Designing a minibinder against a Pseudomonas lipocalin-like protein

A binder for the lipocalin-like domain-containing protein from Pseudomonas has to match a chemically mixed surface. Strands and loops place methionine, isoleucine and phenylalanine close to acidic and basic side chains. Covering nonpolar groups is generally favorable, but taking a charge out of water is costly unless it gains a partner. The effects on binding described here are estimated from modeled structures and have not been tested by experiment.

Target sequence: MRTPSKLILGLAFSLFGLSAQAACDLDLDGKWKVVQTSIGADGPRKVEDMPHEYGFKDGNIHVLMGFIDVTKTYSCNGKSFTINKLEPATMDVVSSAPGKMTWVEQGGKLYLYLERI

Starting design, a helical minibinder of 93 residues: MSEYEYLAELLRRYGGNDEAIRKLIIRVLKDNPDFSKRFARALKKNPKKREAIIKLLFEFVAFFLEKAESRRDEESRLEAAESAIQPFIKVIL

Predicted complex (target, then binder):
């Protein structure tokens, strides 16, 4: 009576497989805190003193910034994701390591340095 | 009417009584034409929410000024206001 193990494994695999097949090279899911920012990749880093967090789950991005708390949808393509809002914003993930990412808006100069929380 | 002039009028109309914050927002928008273009476009795409968005911006800038706990000089306040307005326009809107 070992068939339940195969069913459980199949469900988990299917969920992960669907995410991978959406042509997204990023592991975004979870909660991320902006810990530093800079102007330009080589600019001096400034510590982030206010609440500045992003949560990704089920195609939704939750943005906490100061007292503003909003949820939007997002899409991921390769190493970039786009926040769907009045003026859509595409973020390039220019560096990724376990529990750490660096983002910049396309065409912009503000770099966000994030840690998974 | 330019994007800046359009925004300045809305800030005057909907921004409430805080002239110091209004002046800071106007300075940031004047000094950053890309912010003005993007902000104006967002407000024009959703005209029913213009007043609410403007009021929210004033509260957000006020929050940043309070959190900065910086010197009271105009340059430090302008920097704090820009630090609020940039992500408001680029990430929130």
């Amino acid at each position: 009576m070992r068939t339940p193990s195969k069913l459980i494994l199949g469900l988990a695999f299917s969920l992960f497989g669907l995410s991978a097949q959406a042509a997204c090279d990023l592991d975004l899911d979870g909660k991320w805190k902006v810990v530093q920012t800079s102007i330009g990749a080589d600019g001096p880093r400034k510590v982030e003193d206010m609440p500045h967090e992003y949560g990704f789950k089920d195609g939704n991005i939750h943005v906490l910034m100061g007292f503003i708390d909003v949820t939007k949808t997002y899409s991921c393509n390769g190493k970039s994701f786009t926040i769907n809002k009045l003026e859509p914003a595409t973020m390039d993930v220019v560096s990724s390591a376990p529990g750490k990412m660096t983002w910049v808006e396309q065409g912009g100069k503000l770099y966000l340095y994030l840690e998974r929380i | 009417m330019s994007e800046y002039e359009y925004l300045a009028e809305l800030l005057r109309r909907y921004g409430g009584n805080d002239e110091a914050i209004r002046k800071l927002i106007i300075r940031v928008l004047k000094d950053n034409p890309d912010f003005s273009k993007r902000f104006a476009r967002a407000l024009k795409k959703n005209p029913k929410k213009r007043e609410a968005i403007i009021k929210l911006l004033f509260e957000f800038v006020a929050f940043f000024l309070e959190k900065a706990e910086s010197r009271r000089d105009e340059e430090s306040r302008l920097e704090a206001a820009e630090s609020a307005i940039q992500p408001f326009i680029k990430v929130i809107l």

Each variant is built on and compared with the template, meaning the best design so far, which at first is the starting design. Substitutions always refer to the binder, and the target's residues are identified as such.

The variant F88N+I92M underperforms in silico. In the template, both positions on helix 5 rest against target I68, and I92 also reaches target M65. The variant cannot be placed reliably on the target, so its contacts are unknown. Asparagine may suit this nonpolar patch poorly, although the methionine could share the blame.

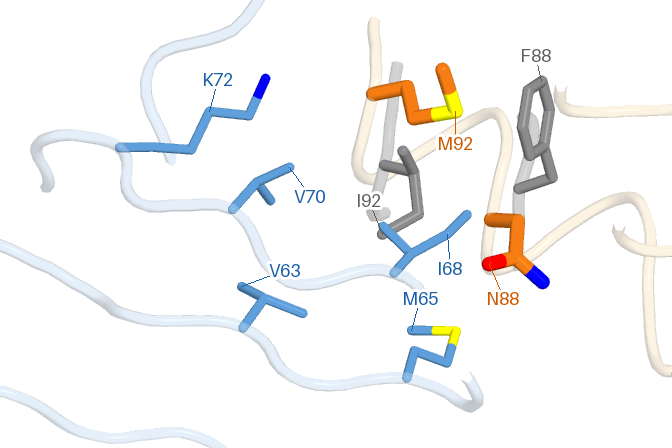
F88N+I92M laid onto the earlier design's pose near target M65, I68 and V70, with old side chains gray, new ones orange and target residues blue. Throughout, dashed lines are the polar contacts of just the one model drawn; the text counts only contacts that most of the models share.

E59S+V91R is predicted to weaken binding. E59 on helix 4 lies against target F67, while V91 on helix 5 meets target Y54 and M65. No dependable pose emerges. Serine offers less surface to the ring, and arginine brings a long, charged group to a nonpolar contact, so either could be responsible.

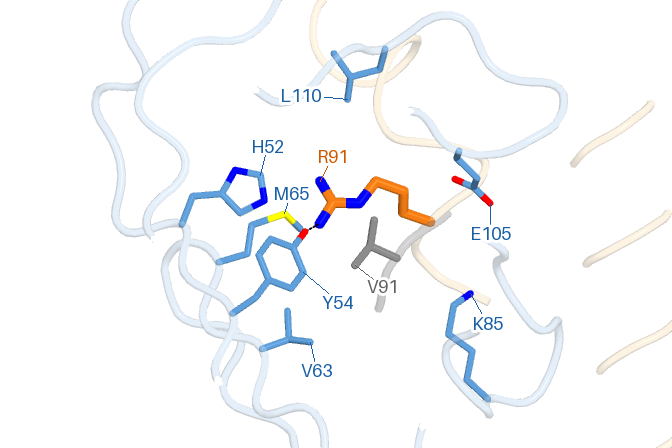
V91R with target Y54, V63 and M65.

With R38A+E79Q+F88Y, predicted affinity decreases. In the template, R38 on helix 3 forms a salt bridge with target E105, and E79 on helix 5 forms one with target K46. The variant removes both binder charges and adds a hydroxyl to the ring that meets target I68. Its placement is uncertain, and the three effects cannot be separated.

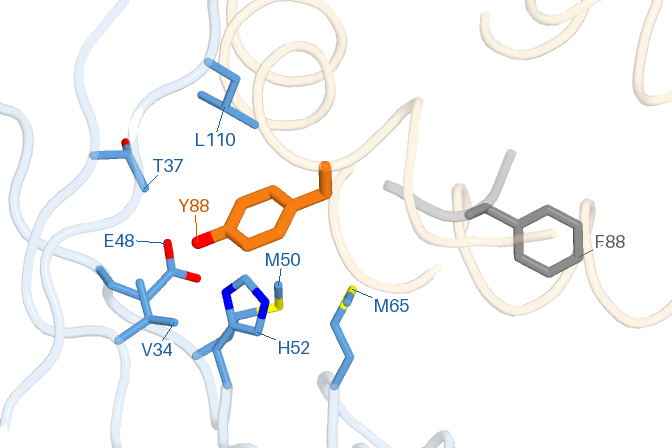
F88Y laid onto the earlier design's pose, with target M50, H52 and M65.

For A42R+F63I+K90H, predicted binding is reduced. Originally A42 touches target L86, F63 covers target G66 and F67, and K90 makes a backbone hydrogen bond with target K85. Crowding at position 42 or loss of the flat ring at 63 might matter, but the model gives no trustworthy arrangement in which to check.

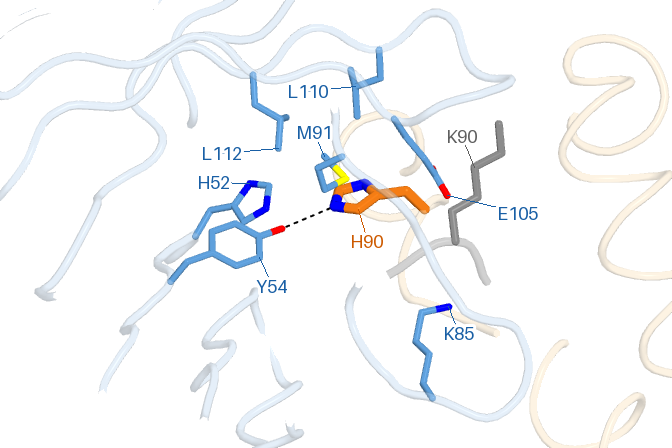
K90H with target Y54, K85, M91 and E105.

F64E+I89V is predicted to diminish binding. F64 on helix 4 leans on target M50, whereas I89 on helix 5 only grazes target K85. A carboxylate is a poor partner for methionine, but the pose is unresolved and the shorter side chain at 89 may also contribute.

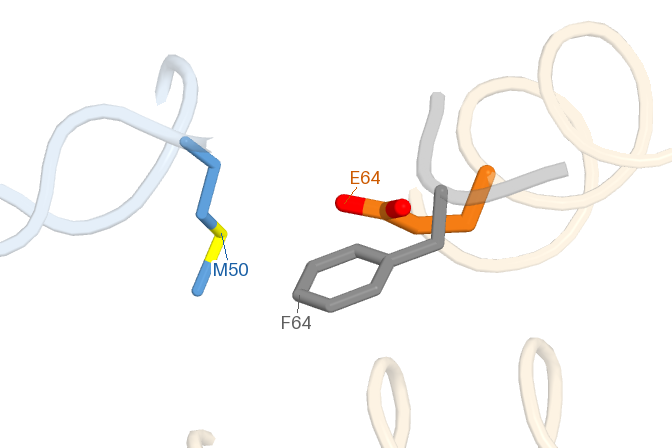
F64E laid onto the earlier design's pose beside target M50.

K45L+L56W underperforms the template in silico. Leucine cannot keep the salt bridge from K45 to target E87, and tryptophan may be too bulky where L56 fits against target F67 and I68. With no reliable model of the complex, both explanations are tentative. The starting design remains the template.

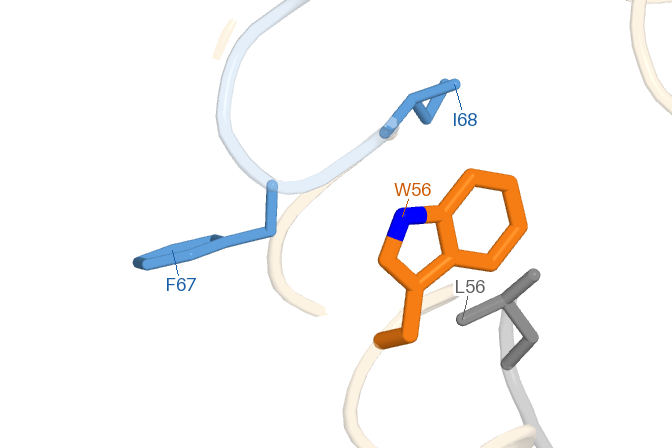
L56W with target F67 and I68.

F63W+S83R+I92L is predicted to strengthen binding greatly. The larger ring of W63 keeps target G66 and F67 and extends to target M50. S83 on helix 5 had no consistent partner, but R83 hydrogen bonds to target T37 and lies along target I39 and K46. L92 stays on target M65 and I68, though the backbone hydrogen bond to target K72 disappears. Binder F60 also gains contact with target M50.

Broader coverage of the target plausibly explains the gain, which belongs to the three substitutions together. This variant becomes the template.

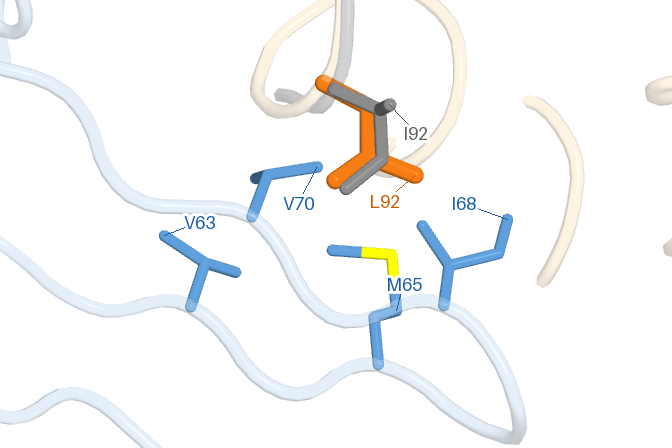
I92L with target V63, M65, I68 and V70.

With R83K, predicted affinity decreases sharply. Lysine forms a salt bridge with target D49 but gives up the arginine's contacts with target T37, I39 and K46. Nearby, binder E79 and E82 leave target I39, and Q86 loses its hydrogen bond to the backbone of target L110. Positive charge alone seems insufficient. The broad guanidinium group, which can both pack and donate hydrogen bonds, probably helps seat this part of helix 5.

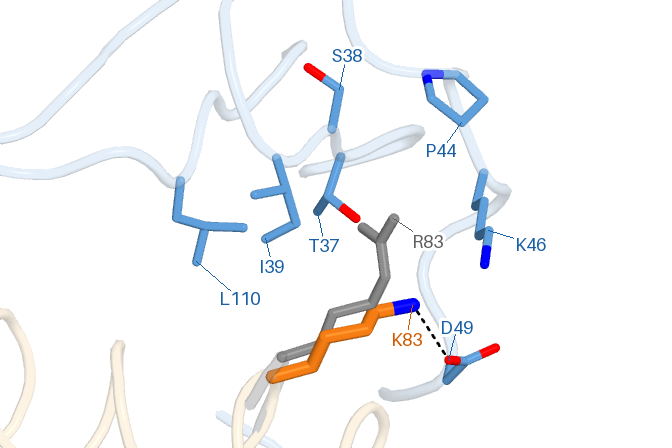
R83K with target T37, I39, K46 and D49.

For R41K+K67I, predicted binding is greatly reduced. K41 on helix 3 preserves the arginine's packing and salt bridge with target E87. On helix 4, binder K67 only brushed target D49, while I67 sits against target D49 and M50. These contacts do not explain so large a loss, though covering an aspartate with hydrocarbon could carry a cost.

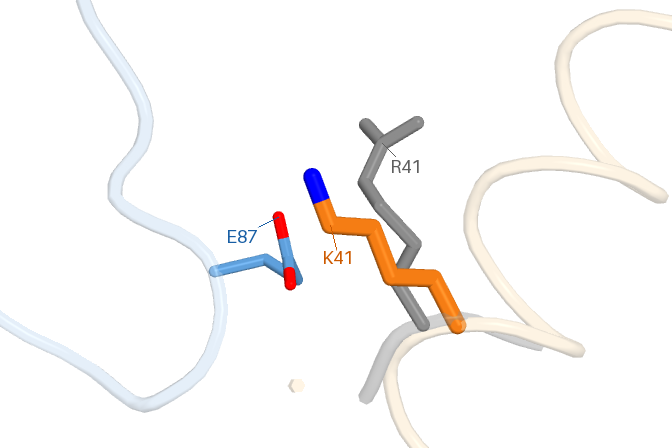
R41K with target E87.

R38Y+R41M+K45Y is predicted to weaken binding severely. In the template, R38 pairs with target E105, and R41 and K45 both pair with target E87. All three replacements are uncharged, and the variant finds no convincing pose. Helix 3 probably needs some positive charge opposite these glutamates, although no single position is shown to be essential.

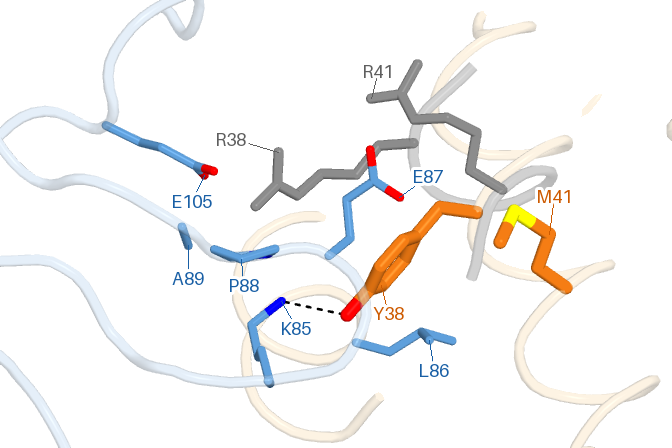
R38Y and R41M with target L86, E87, P88 and E105.

A80K is predicted to boost binding. Neither alanine nor lysine at this helix 5 position makes a lasting contact with the target, and the only addition is that binder E75 settles against target K46. The effect may be indirect, perhaps through local charge or helix position, but the contacts leave it unexplained. A80K joins the template.

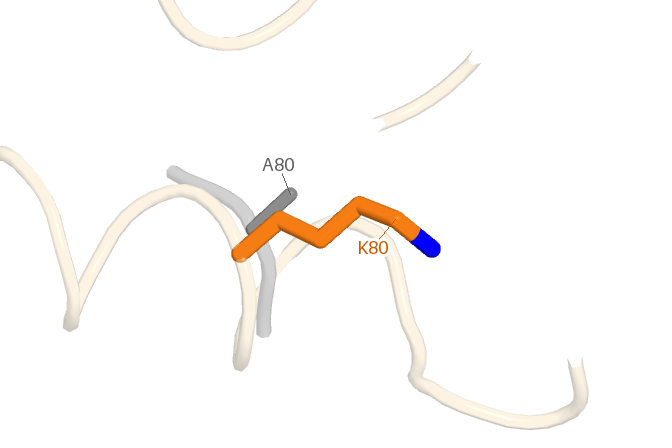
A80K, with no target residue close enough to be drawn.

With N46F+K90T, predicted binding is improved. In the loop after helix 3, N46 only skims target L86, whereas F46 rests on it, a natural nonpolar pairing. T90 gives up the lysine's hydrogen bond to target Y54 and its contact with target M91. It keeps the backbone hydrogen bond with target K85, stays against target E105 and now hydrogen bonds to that glutamate. Either substitution could supply the gain, and both are carried forward.

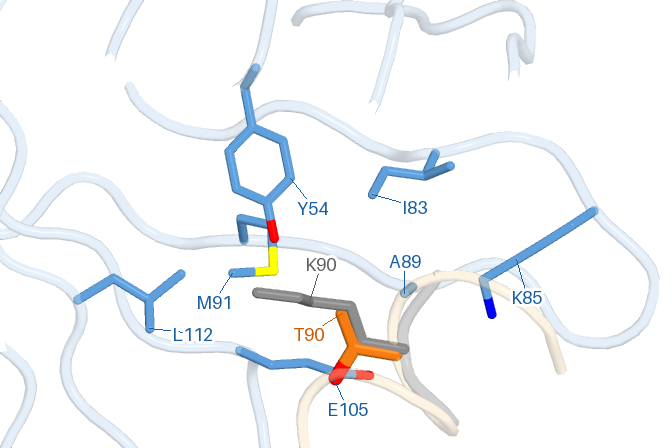
K90T with target Y54, K85, M91 and E105.

A42I leaves predicted binding essentially unchanged. Isoleucine turns the alanine's marginal contact with target L86 and E87 into closer packing, and binder R83 gains a salt bridge with target E48. However, neighboring R41 no longer packs against target E87. The gains and losses may cancel, and the template keeps alanine.

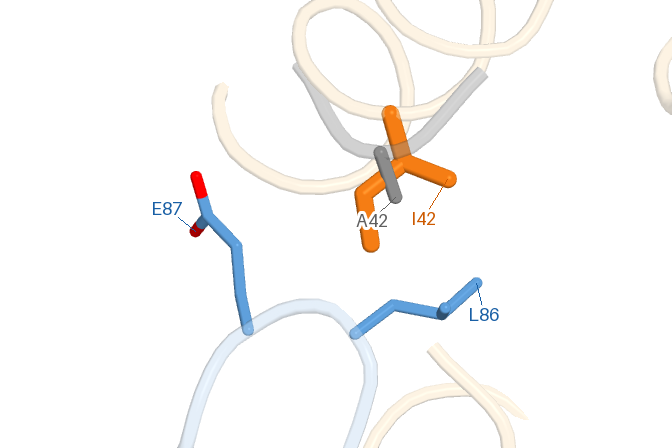
A42I with target L86 and E87.

A42I+I89V underperforms in silico. Here I42 packs only against target E87, and V89, like the isoleucine before it, scarcely reaches target K85. Some contacts appear elsewhere, but binder F35, R41 and E79 lose their packing on target G108, E87 and I39, respectively. Since A42I alone is neutral, the loss points to I89V or its combination with A42I. I89 may support the binder's shape more than it engages the target.

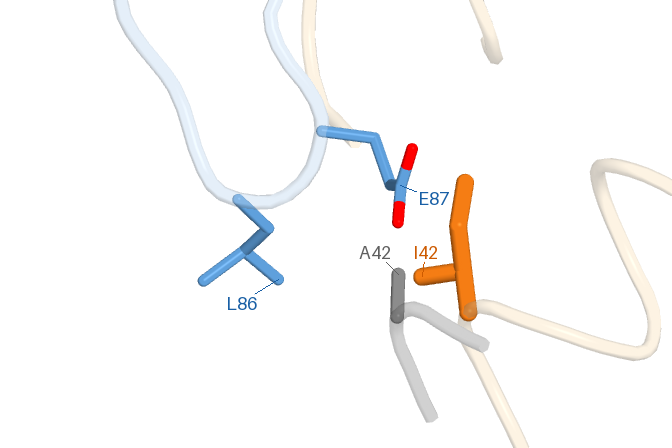
A42I with target L86 and E87.

For N17D+E82Q, predicted affinity is about the same. Loop position 17 has no regular contact with the target as either residue, and Q82 on helix 5 lies against target I39 just as E82 does. That contact probably depends on the side chain's shape more than its charge. Neither substitution is retained.

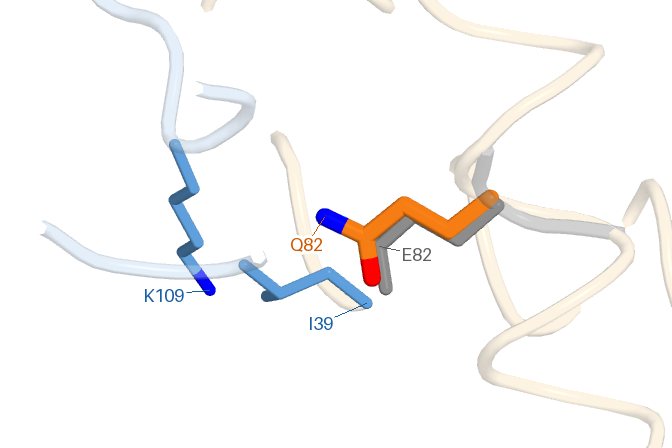
E82Q with target I39 and K109.

F60N is predicted to diminish binding. From helix 4, F60 spans target M50, M65, F67 and I68. Asparagine retains only target F67, adding a hydrogen bond to its backbone. Binder L56 also leaves that ring, and R83 and Q86 lose polar links to target D49 and L110. The new hydrogen bond and some fresh contacts elsewhere apparently cannot repay the loss of an aromatic ring in this nonpolar cluster.

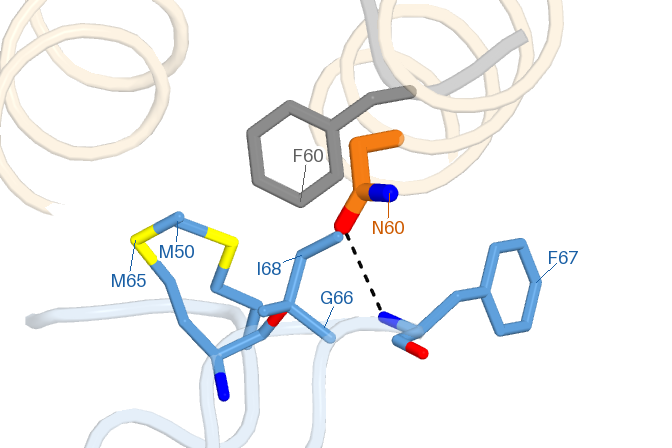
F60N with target M50, M65, F67 and I68.

The best design overall carries N46F+F63W+A80K+S83R+K90T+L92 in place of I92, the last being the substitution I92L. Its interface is modeled with confidence, and its predicted binding is far stronger than that of the starting design.

Final design: MSEYEYLAELLRRYGGNDEAIRKLIIRVLKDNPDFSKRFARALKKFPKKREAIIKLLFEFVAWFLEKAESRRDEESRLEKAERAIQPFITVLL

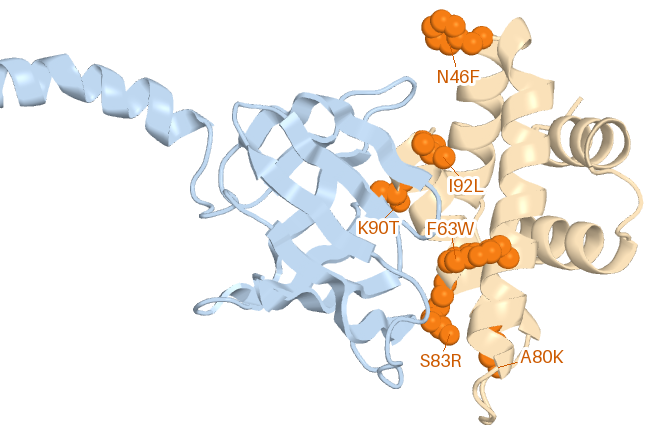
The whole final complex, with the target pale blue, the binder pale orange and side chains that differ from the start shown as orange spheres.

The predictions favor a binder that covers the nonpolar patch around target M50, M65, F67 and I68. Aromatic F60 is the best supported contributor, accompanied by W63, F64 and L56 on helix 4 and by F88, V91 and L92 on helix 5. Around this patch, the models favor arginine at 83, lying along target I39 and K46 and pairing with target D49. Basic residues on helix 3, notably R38 and R41, complement target E105 and E87. The pairing of F46 with target L86 and T90 with target E105 is favored as a set, and K80 helps without a steady contact.

The predictions disfavor a small polar residue at 60 and lysine at 83. With less certainty, since these changes come in combinations, they also disfavor polar or charged groups at 64, 88 and 91, neutralizing the basic face of helix 3, R41K together with K67I, and shortening I89. Extra contact does not by itself ensure better predicted binding, as isoleucine at 42 shows.